The site addressed here on the target, an ABM domain-containing protein, poses a mixed chemical problem. Its helical surface displays the aliphatic side chains of I19, I25, I26, L29 and L30 among charged ones such as E18, K21, E23 and E33, with a strand carrying V42, T43 and E44 alongside. A binder must cover nonpolar surface without stranding the polar groups around it.Target sequence: MAKVTLKGFILVPESELEIIKSELIIHKLLTLEEPGCITFDVTENSENPFRFDVYEEFIDKSTFEYHQARVKASHWGKITVHIERYYEIVD

Starting nanobody (VHH) sequence: QLQLVESGGGLVQAGGSLRLSCTASGSAGAYGWFRQGPGKEREFVASINSRYGTTYYVDSVKGRFTISRDNAKNTLYLQMNSLKSEDTAVYYCAAGTRDRVRISLHWGKGTRVTVSS

A model of the two together, with the target as the first chain:
């Protein structure tokens, strides 16, 4: 089984910063409870408060695809549909 | 360390109602209920955002379950109506706290709900 790693960052518009910071708490809670989620870290960048650095690990492609589907259908997915994402996925 | 203590579980007939409580030792940014049925993995039930009050439910409980909070008492509730046998599970209270940059998750020990037909 090949572990899937996602890393990168998102850029959050100033007008959405407070809602995104608040909703990230719920998003982390849900993601870490997914079967096969090894790591989920989202960290506010120290030099740019509108940038959140993202690091995720899943045990295999199947669990990563489950995660992507859940996120798409979730409240988090809906409120972040327009958020700029700069990700690299290594599987 | 944020402490979470669930209560209100028990035995109830199908179609009945039950209200779960979760008392937190301090404030959290978000709260949730999860459940684990016999032979199943733990699954999400409902969540509430502390700051904005936004709620979210898994489809199987929409219209039957209501999550709410008493801000003054740091107490989370789950009102469960029209209960079904598939709602039988141990229900866990969860909370997320944020220090400046990181989110920490906290879990209660759970309360058992058994729905008989």
């Amino acid at each position: 089984m090949a572990k899937v790693t996602l890393k990168g960052f998102i850029l959050v518009p100033e007008s959405e910063l407070e809602i995104i910071k608040s909703e990230l708490i719920i998003h982390k809670l849900l993601t870490l409870e997914e079967p096969g989620c090894i790591t989920f870290d989202v960290t506010e960048n120290s030099e740019n408060p509108f940038r959140f650095d993202v690091y995720e690990e899943f045990i295999d492609k199947s669990t990563f695809e489950y995660h992507q589907a859940r996120v798409k259908a979730s409240h988090w997915g809906k409120i972040t549909v327009h958020i700029e994402r700069y990700y690299e996925i290594v599987d | 360390q944020l402490q979470l203590v669930e209560s209100g579980g028990g035995l109830v007939q199908a179609g009945g109602s039950l209200r779960l409580s979760c008392t937190a030792s301090g404030s959290a940014g978000a709260y949730g209920w999860f459940r684990q049925g016999p032979g199943k993995e733990r699954e999400f039930v409902a969540s509430i955002n502390s700051r904005y009050g936004t709620t979210y439910y898994v489809d199987s409980v929409k219209g039957r379950f209501t999550i709410s909070r008493d801000n003054a008492k740091n107490t989370l509730y789950l009102q469960m109506n029209s209960l079904k046998s598939e709602d039988t599970a141990v229900y866990y209270c969860a909370a997320g706290t944020r220090d400046r940059v990181r989110i920490s998750l906290h879990w209660g020990k759970g309360t058992r709900v058994t729905v008989s037909s």

All structures and binding effects described here come from computational prediction, and none is measured. Numbering runs sequentially along each chain and follows no antibody scheme. Each variant carries a swap in the binder and is compared with the reference, meaning the best design so far, initially the starting nanobody.

Applied to the reference, N49Y is predicted to disfavor binding. Binder N49, in the CDR2 loop, hydrogen-bonds to target S22 and E23, whereas the tyrosine variant cannot be placed reliably on the target. A long aromatic side chain probably cannot reproduce the close polar fit of the short amide.

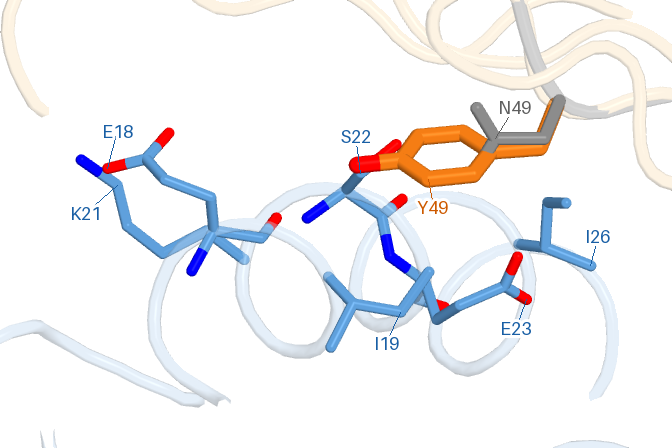
N49Y laid onto the earlier design's pose near target S22 and E23, with the old side chain gray, the new one orange and target residues blue. Dashes in these pictures mark polar contacts in a single prediction; the text goes by what most predictions agree on, which may be fewer bonds.

Computationally, the binder carrying S47R binds less favorably than the reference. Binder S47, at the start of CDR2, only grazes target I26, and with arginine no dependable complex emerges. The likely difficulty is fitting a long, charged group beside an aliphatic part of the helix.

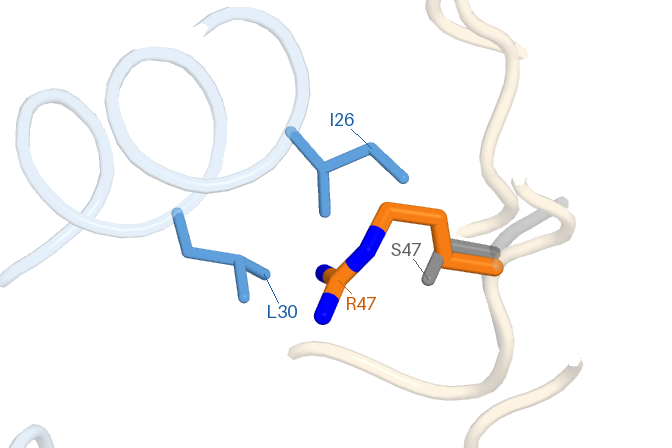
S47R superimposed on the earlier design's pose, with target I26 and L30.

In the computational screen, R102Y is predicted to weaken binding. Binder R102, in CDR3, makes only marginal contact with target T43, and the variant has no well-defined binding mode. So slight a contact does not explain the loss.

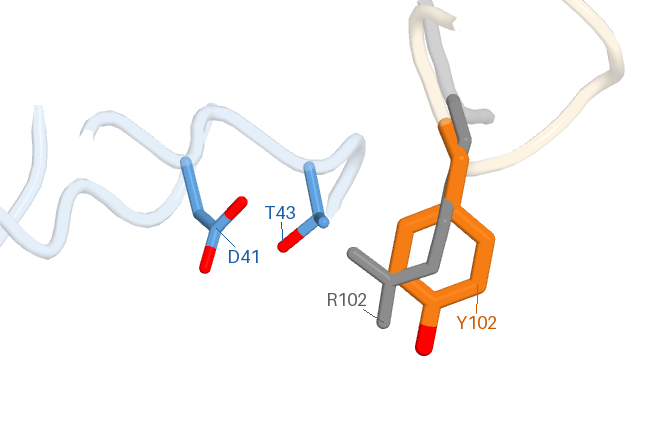
R102Y beside target D41 and T43.

Relative to the reference, I103V is expected to bind worse. Binder I103, also in CDR3, rests against target L24, I25 and K28, and its backbone hydrogen-bonds to K28. The valine variant yields no trustworthy pose. Since valine keeps the branching and lacks just one carbon, the full reach of isoleucine appears to matter.

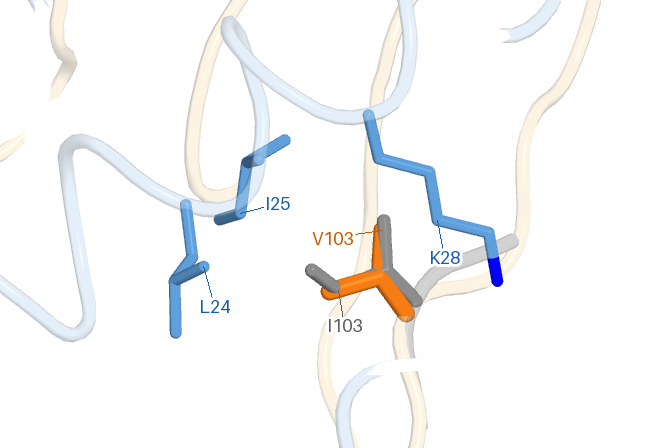
I103V with target L24, I25 and K28.

The swap modeled next is A94M, and it appears to impair binding. Binder A94 lies at the base of CDR3, just within reach of target L29, and methionine leaves the placement of the binder uncertain. Although a nonpolar side chain suits leucine chemically, there may be too little room for one this long.

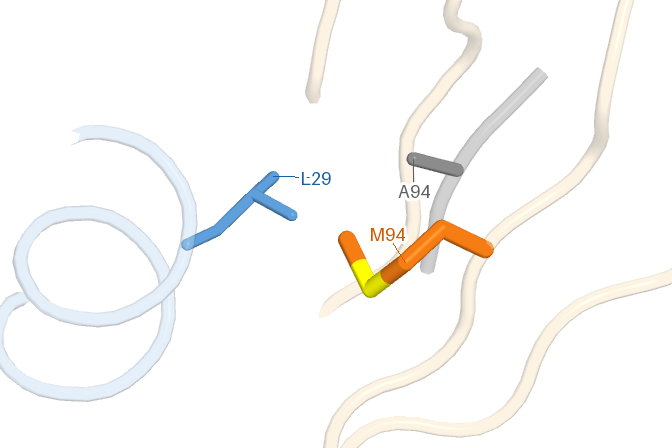
A94M next to target L29.

Introduced into the reference, G96S disfavors binding in the model. Binder G96, in CDR3, brushes target I25, and the serine variant has no convincing pose. Glycine may be needed either because it allows a close approach to the helix or because it permits backbone angles that other residues resist.

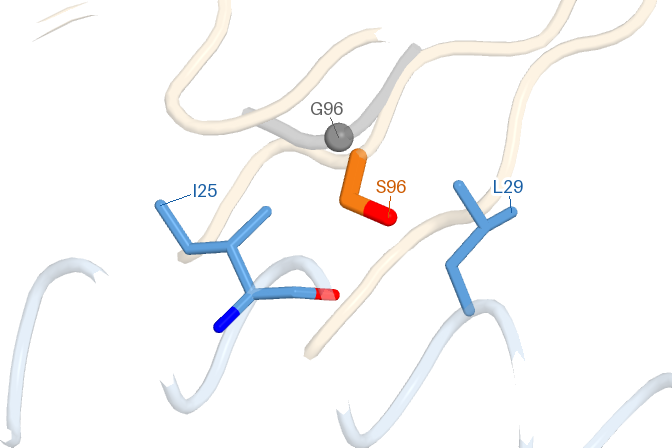
G96S laid onto the earlier design's pose, near target I25 and L29.

The binder carrying S47K is computed to bind less well than the reference. The light contact of serine with target I26 gives way to an unresolved complex. Lysine and arginine thus behave alike, consistent with a position that has little tolerance for long cationic side chains, although size and charge are not separated.

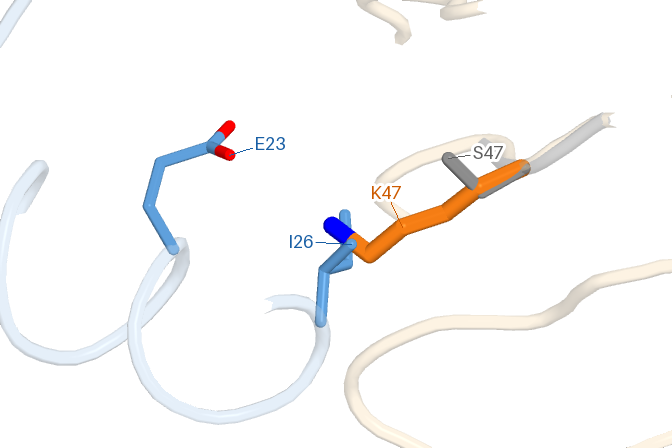
S47K overlaid on the earlier design's pose, with target E23 and I26.

G96V is predicted to weaken binding. Valine could in principle turn the glancing contact with target I25 into hydrophobic packing, but no reliable arrangement is found. As polar serine also fares worse, the obstacle seems to be the presence of a side chain, whatever its polarity.

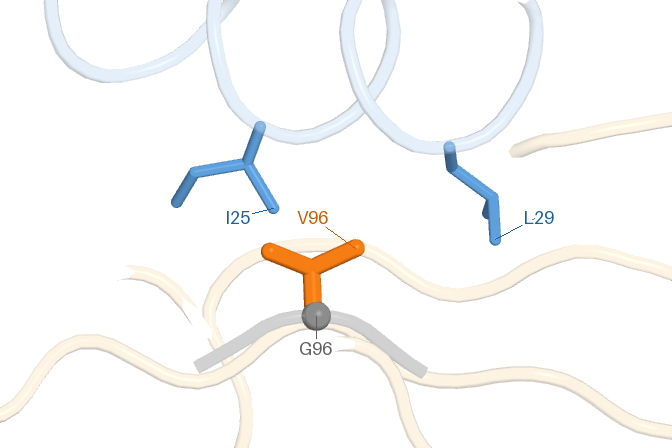
G96V placed on the earlier design's pose, beside target I25 and L29.

Compared with the reference, A30R probably binds worse, according to the prediction. The methyl group of binder A30, in CDR1, nestles against target I25 and I26, while the arginine variant cannot be positioned with confidence. Arginine would plausibly crowd this spot and bring a charge that neither isoleucine can compensate.

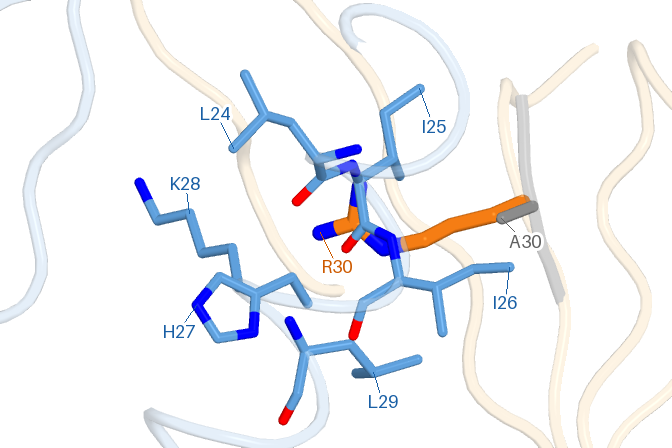
A30R laid onto the earlier design's pose, along target L24 through L29.

Modeled in this case is Y52D, which appears to leave binding about the same. Binder Y52, in CDR2, lies against target I19 and S22, whereas aspartate scarcely reaches I19. Elsewhere, binder L105 loses its packing against target L32. These contacts seem to contribute little, but the swap brings no advantage and the reference keeps Y52.

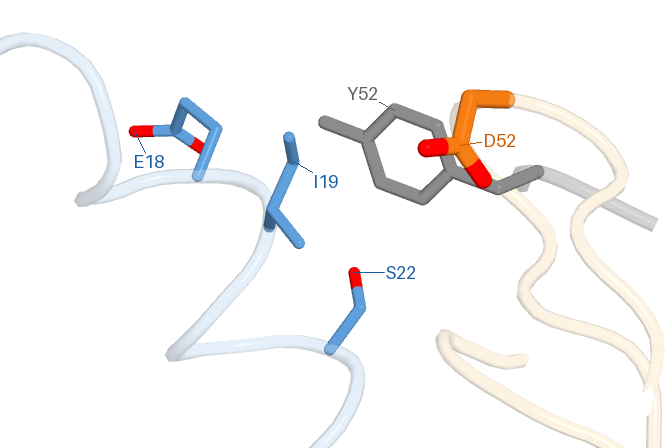
Y52D with target E18, I19 and S22.

Applied to the reference, G96T is computed to disfavor binding. Where glycine skims target I25, threonine gives no credible complex. It combines the hydroxyl of serine with the branching of valine, and its result supports the same inference of restricted space or backbone geometry.

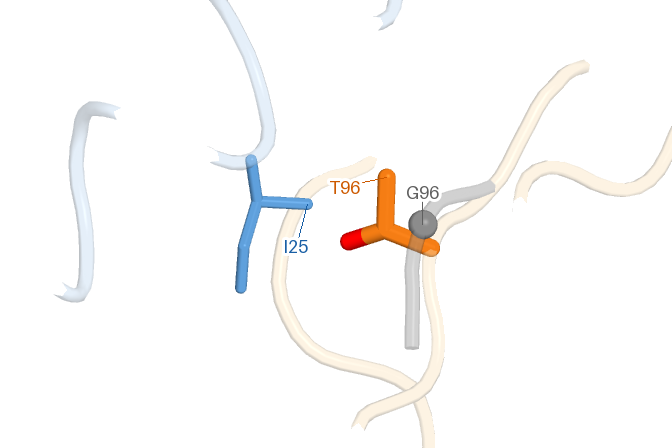
G96T superimposed on the earlier design's pose, next to target I25.

Computationally, the binder carrying V101G binds more favorably than the reference. Binder V101, in CDR3, leans on target E44, whereas glycine forms a hydrogen bond between its own backbone and that of E44. Binder R98 also gains a salt bridge to the same glutamate. Removing the branched side chain probably lets the loop settle against the target strand, trading a modest nonpolar contact for better polar pairing. V101G is carried forward into the reference.

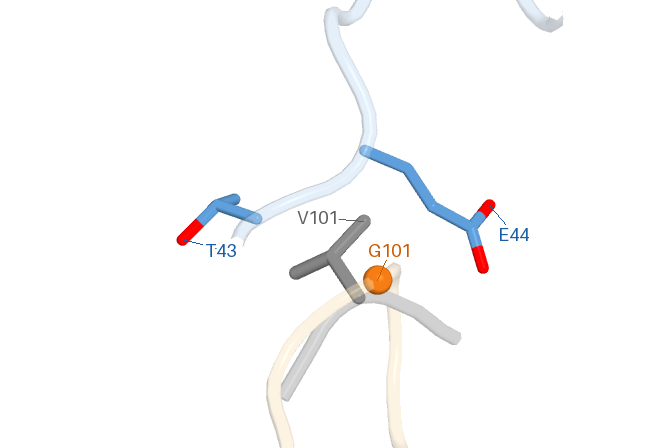
V101G beside target T43 and E44.

In the screen, Y56G is predicted to weaken binding greatly. In the reference, binder Y56, on the strand leaving CDR2, both packs against and hydrogen-bonds to target H75. The glycine variant has no dependable pose. Loss of the ring contact is a likely cause, and glycine may also loosen the binder strand.

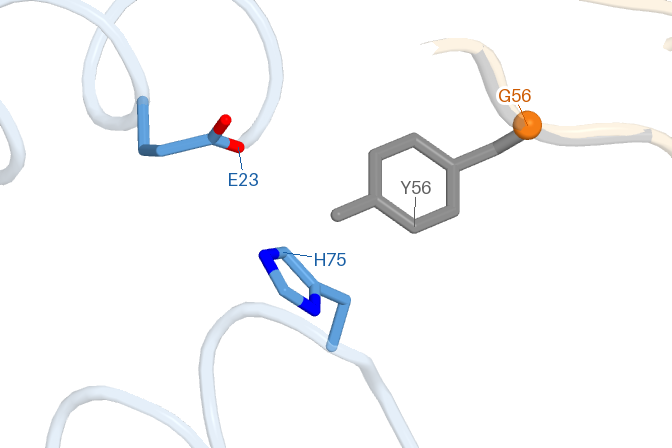
Y56G laid onto the earlier design's pose, with target E23 and H75.

Relative to the reference, A30S is expected to bind far worse. Alanine fits against target I25 and I26, but with serine the binding mode becomes uncertain. Burying a hydroxyl between isoleucines would cost hydration without supplying a partner. Together with A30R, this suggests that the position needs a small, nonpolar side chain.

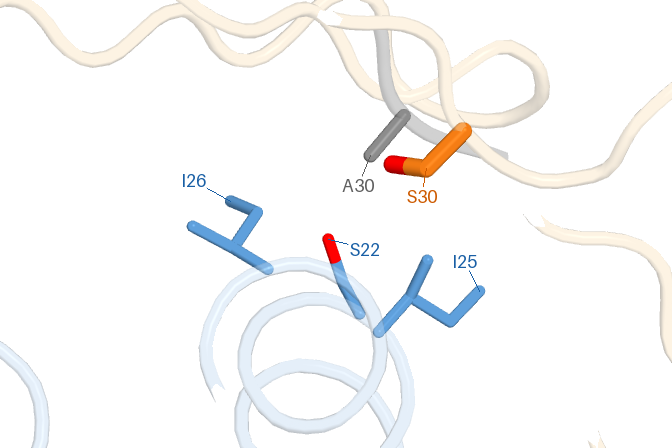
A30S near target S22, I25 and I26.

The modeled swap here is R51V, and it appears to enhance binding greatly. Binder R51, in CDR2, packs against target E18 and forms a salt bridge with it, whereas valine sits against target I19. Binder S47 also comes to pack against target I26. Meanwhile, binder N49 and Y56 lose their hydrogen bonds to target S22 and H75, respectively, and binder Y52 no longer rests on target S22.

Closer nonpolar packing seems to outweigh these losses, perhaps because exposed salt bridges and hydrogen bonds compete with water and return little net energy. The reference now carries R51V+V101G.

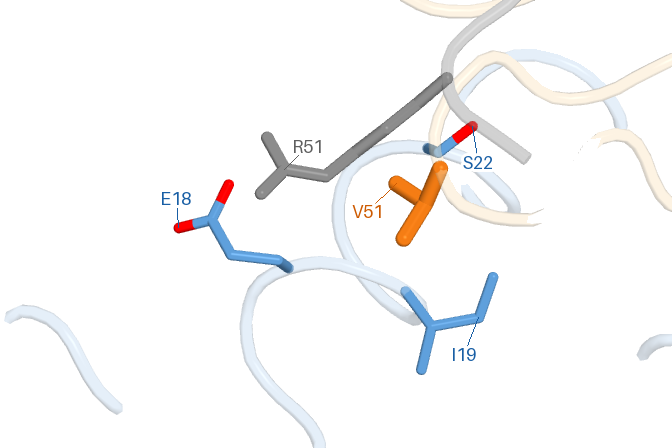
R51V with target E18, I19 and S22.

Added to this reference, G96P strongly disfavors predicted binding. The faint contact of glycine with target I25 is again replaced by an ill-defined complex. Proline both adds bulk and constrains the backbone, so it would conflict with either proposed role of the glycine.

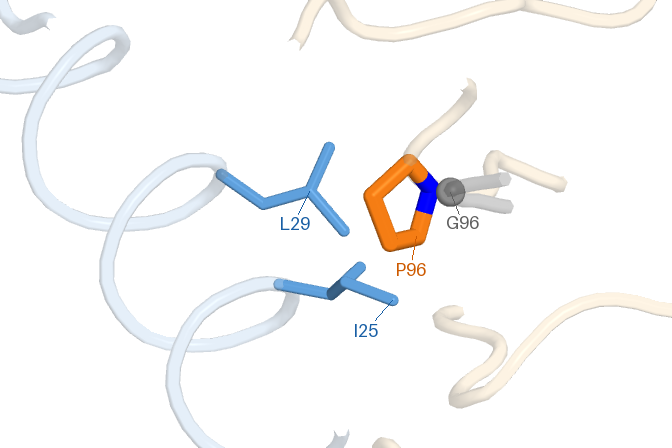
G96P overlaid on the earlier design's pose, near target I25 and L29.

The binder carrying R98W is computed to bind far more favorably than the reference. Binder R98, in CDR3, lies along target K21, hydrogen-bonds to its backbone and pairs with target E44. Tryptophan gives up the salt bridge but keeps both kinds of contact with K21, and extends the packing to target L24, I25, V42, T43 and F52. Binder I103 additionally reaches target V42.

The indole appears to fill a largely nonpolar recess between helix and sheet while still offering a hydrogen-bond donor. R98W joins the reference.

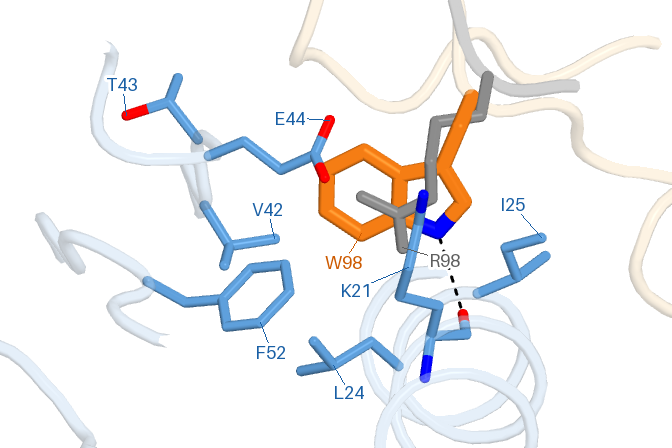
R98W among target K21, L24, I25, V42, T43, E44 and F52.

W98D is predicted to weaken binding sharply. Aspartate only grazes target K21 and I25, forfeiting the broad packing of the ring and the hydrogen bond to the K21 backbone. Binder F34 also loses its packing against target L29, as does binder V51 against target E18 and I19. Hydrogen bonds return from binder N49 to target S22 and from the backbone of binder I103 to target K28, but do not compensate. A short carboxylate presumably leaves the recess empty and is poorly suited to its lining, so W98 is retained.

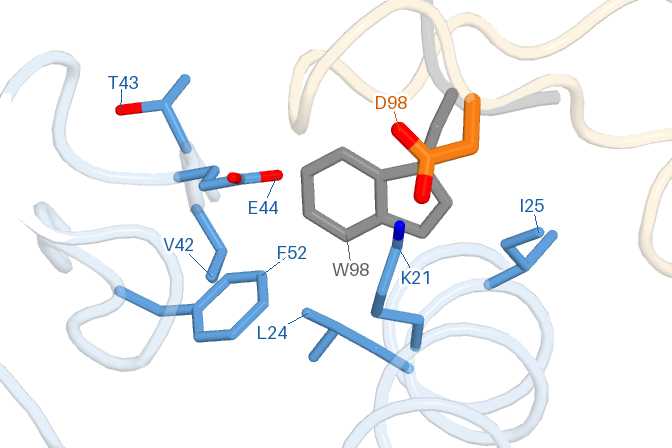
W98D among target K21, L24, I25, V42, T43, E44 and F52.

The best design overall is R51V+R98W+V101G. It is predicted to bind far better than the starting nanobody, and its interface is modeled with confidence.

Final sequence: QLQLVESGGGLVQAGGSLRLSCTASGSAGAYGWFRQGPGKEREFVASINSVYGTTYYVDSVKGRFTISRDNAKNTLYLQMNSLKSEDTAVYYCAAGTWDRGRISLHWGKGTRVTVSS

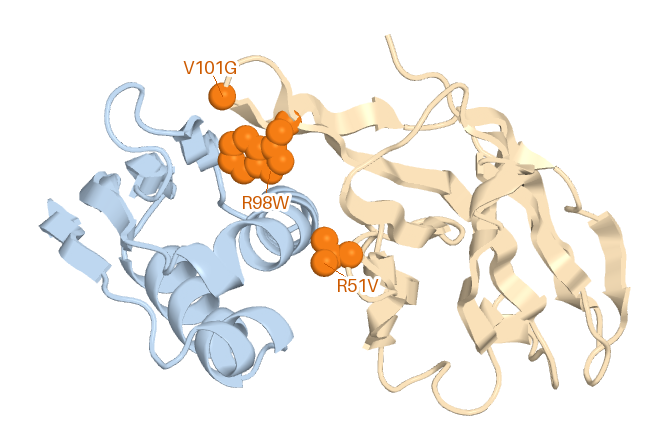
The whole final complex, with the target pale blue, the binder pale orange and the side chains changed by R51V+R98W+V101G as orange spheres.

For this target, the predictions favor a binder that covers the aliphatic face of the helix and reaches across to the neighboring strand. CDR3 carries much of that interface. It is best served by a large aromatic hydrogen-bond donor at binder position 98, a full-length isoleucine at 103, and glycine at 101 for backbone pairing with target E44. In CDR2, a compact hydrophobe at binder position 51 suits target I19, and a short amide at 49 suits target E23. Binder Y56 supplies a favored ring against target H75. Binder F34, F44, L105 and W107 together cover target L29 and L30, and binder R42 pairs with target E33, although no swap tests these positions.

The predictions also favor keeping binder A30, S47, A94 and G96 small, with position 30 nonpolar and 96 left as glycine. They argue against long or charged side chains at these close approaches, tyrosine at 49 or 102, aspartate at 98, and trimming the side chain at 56 or 103, whereas position 52 tolerates aspartate. At binder positions 51 and 98, well-fitted nonpolar packing is favored over a salt bridge to the target's glutamates.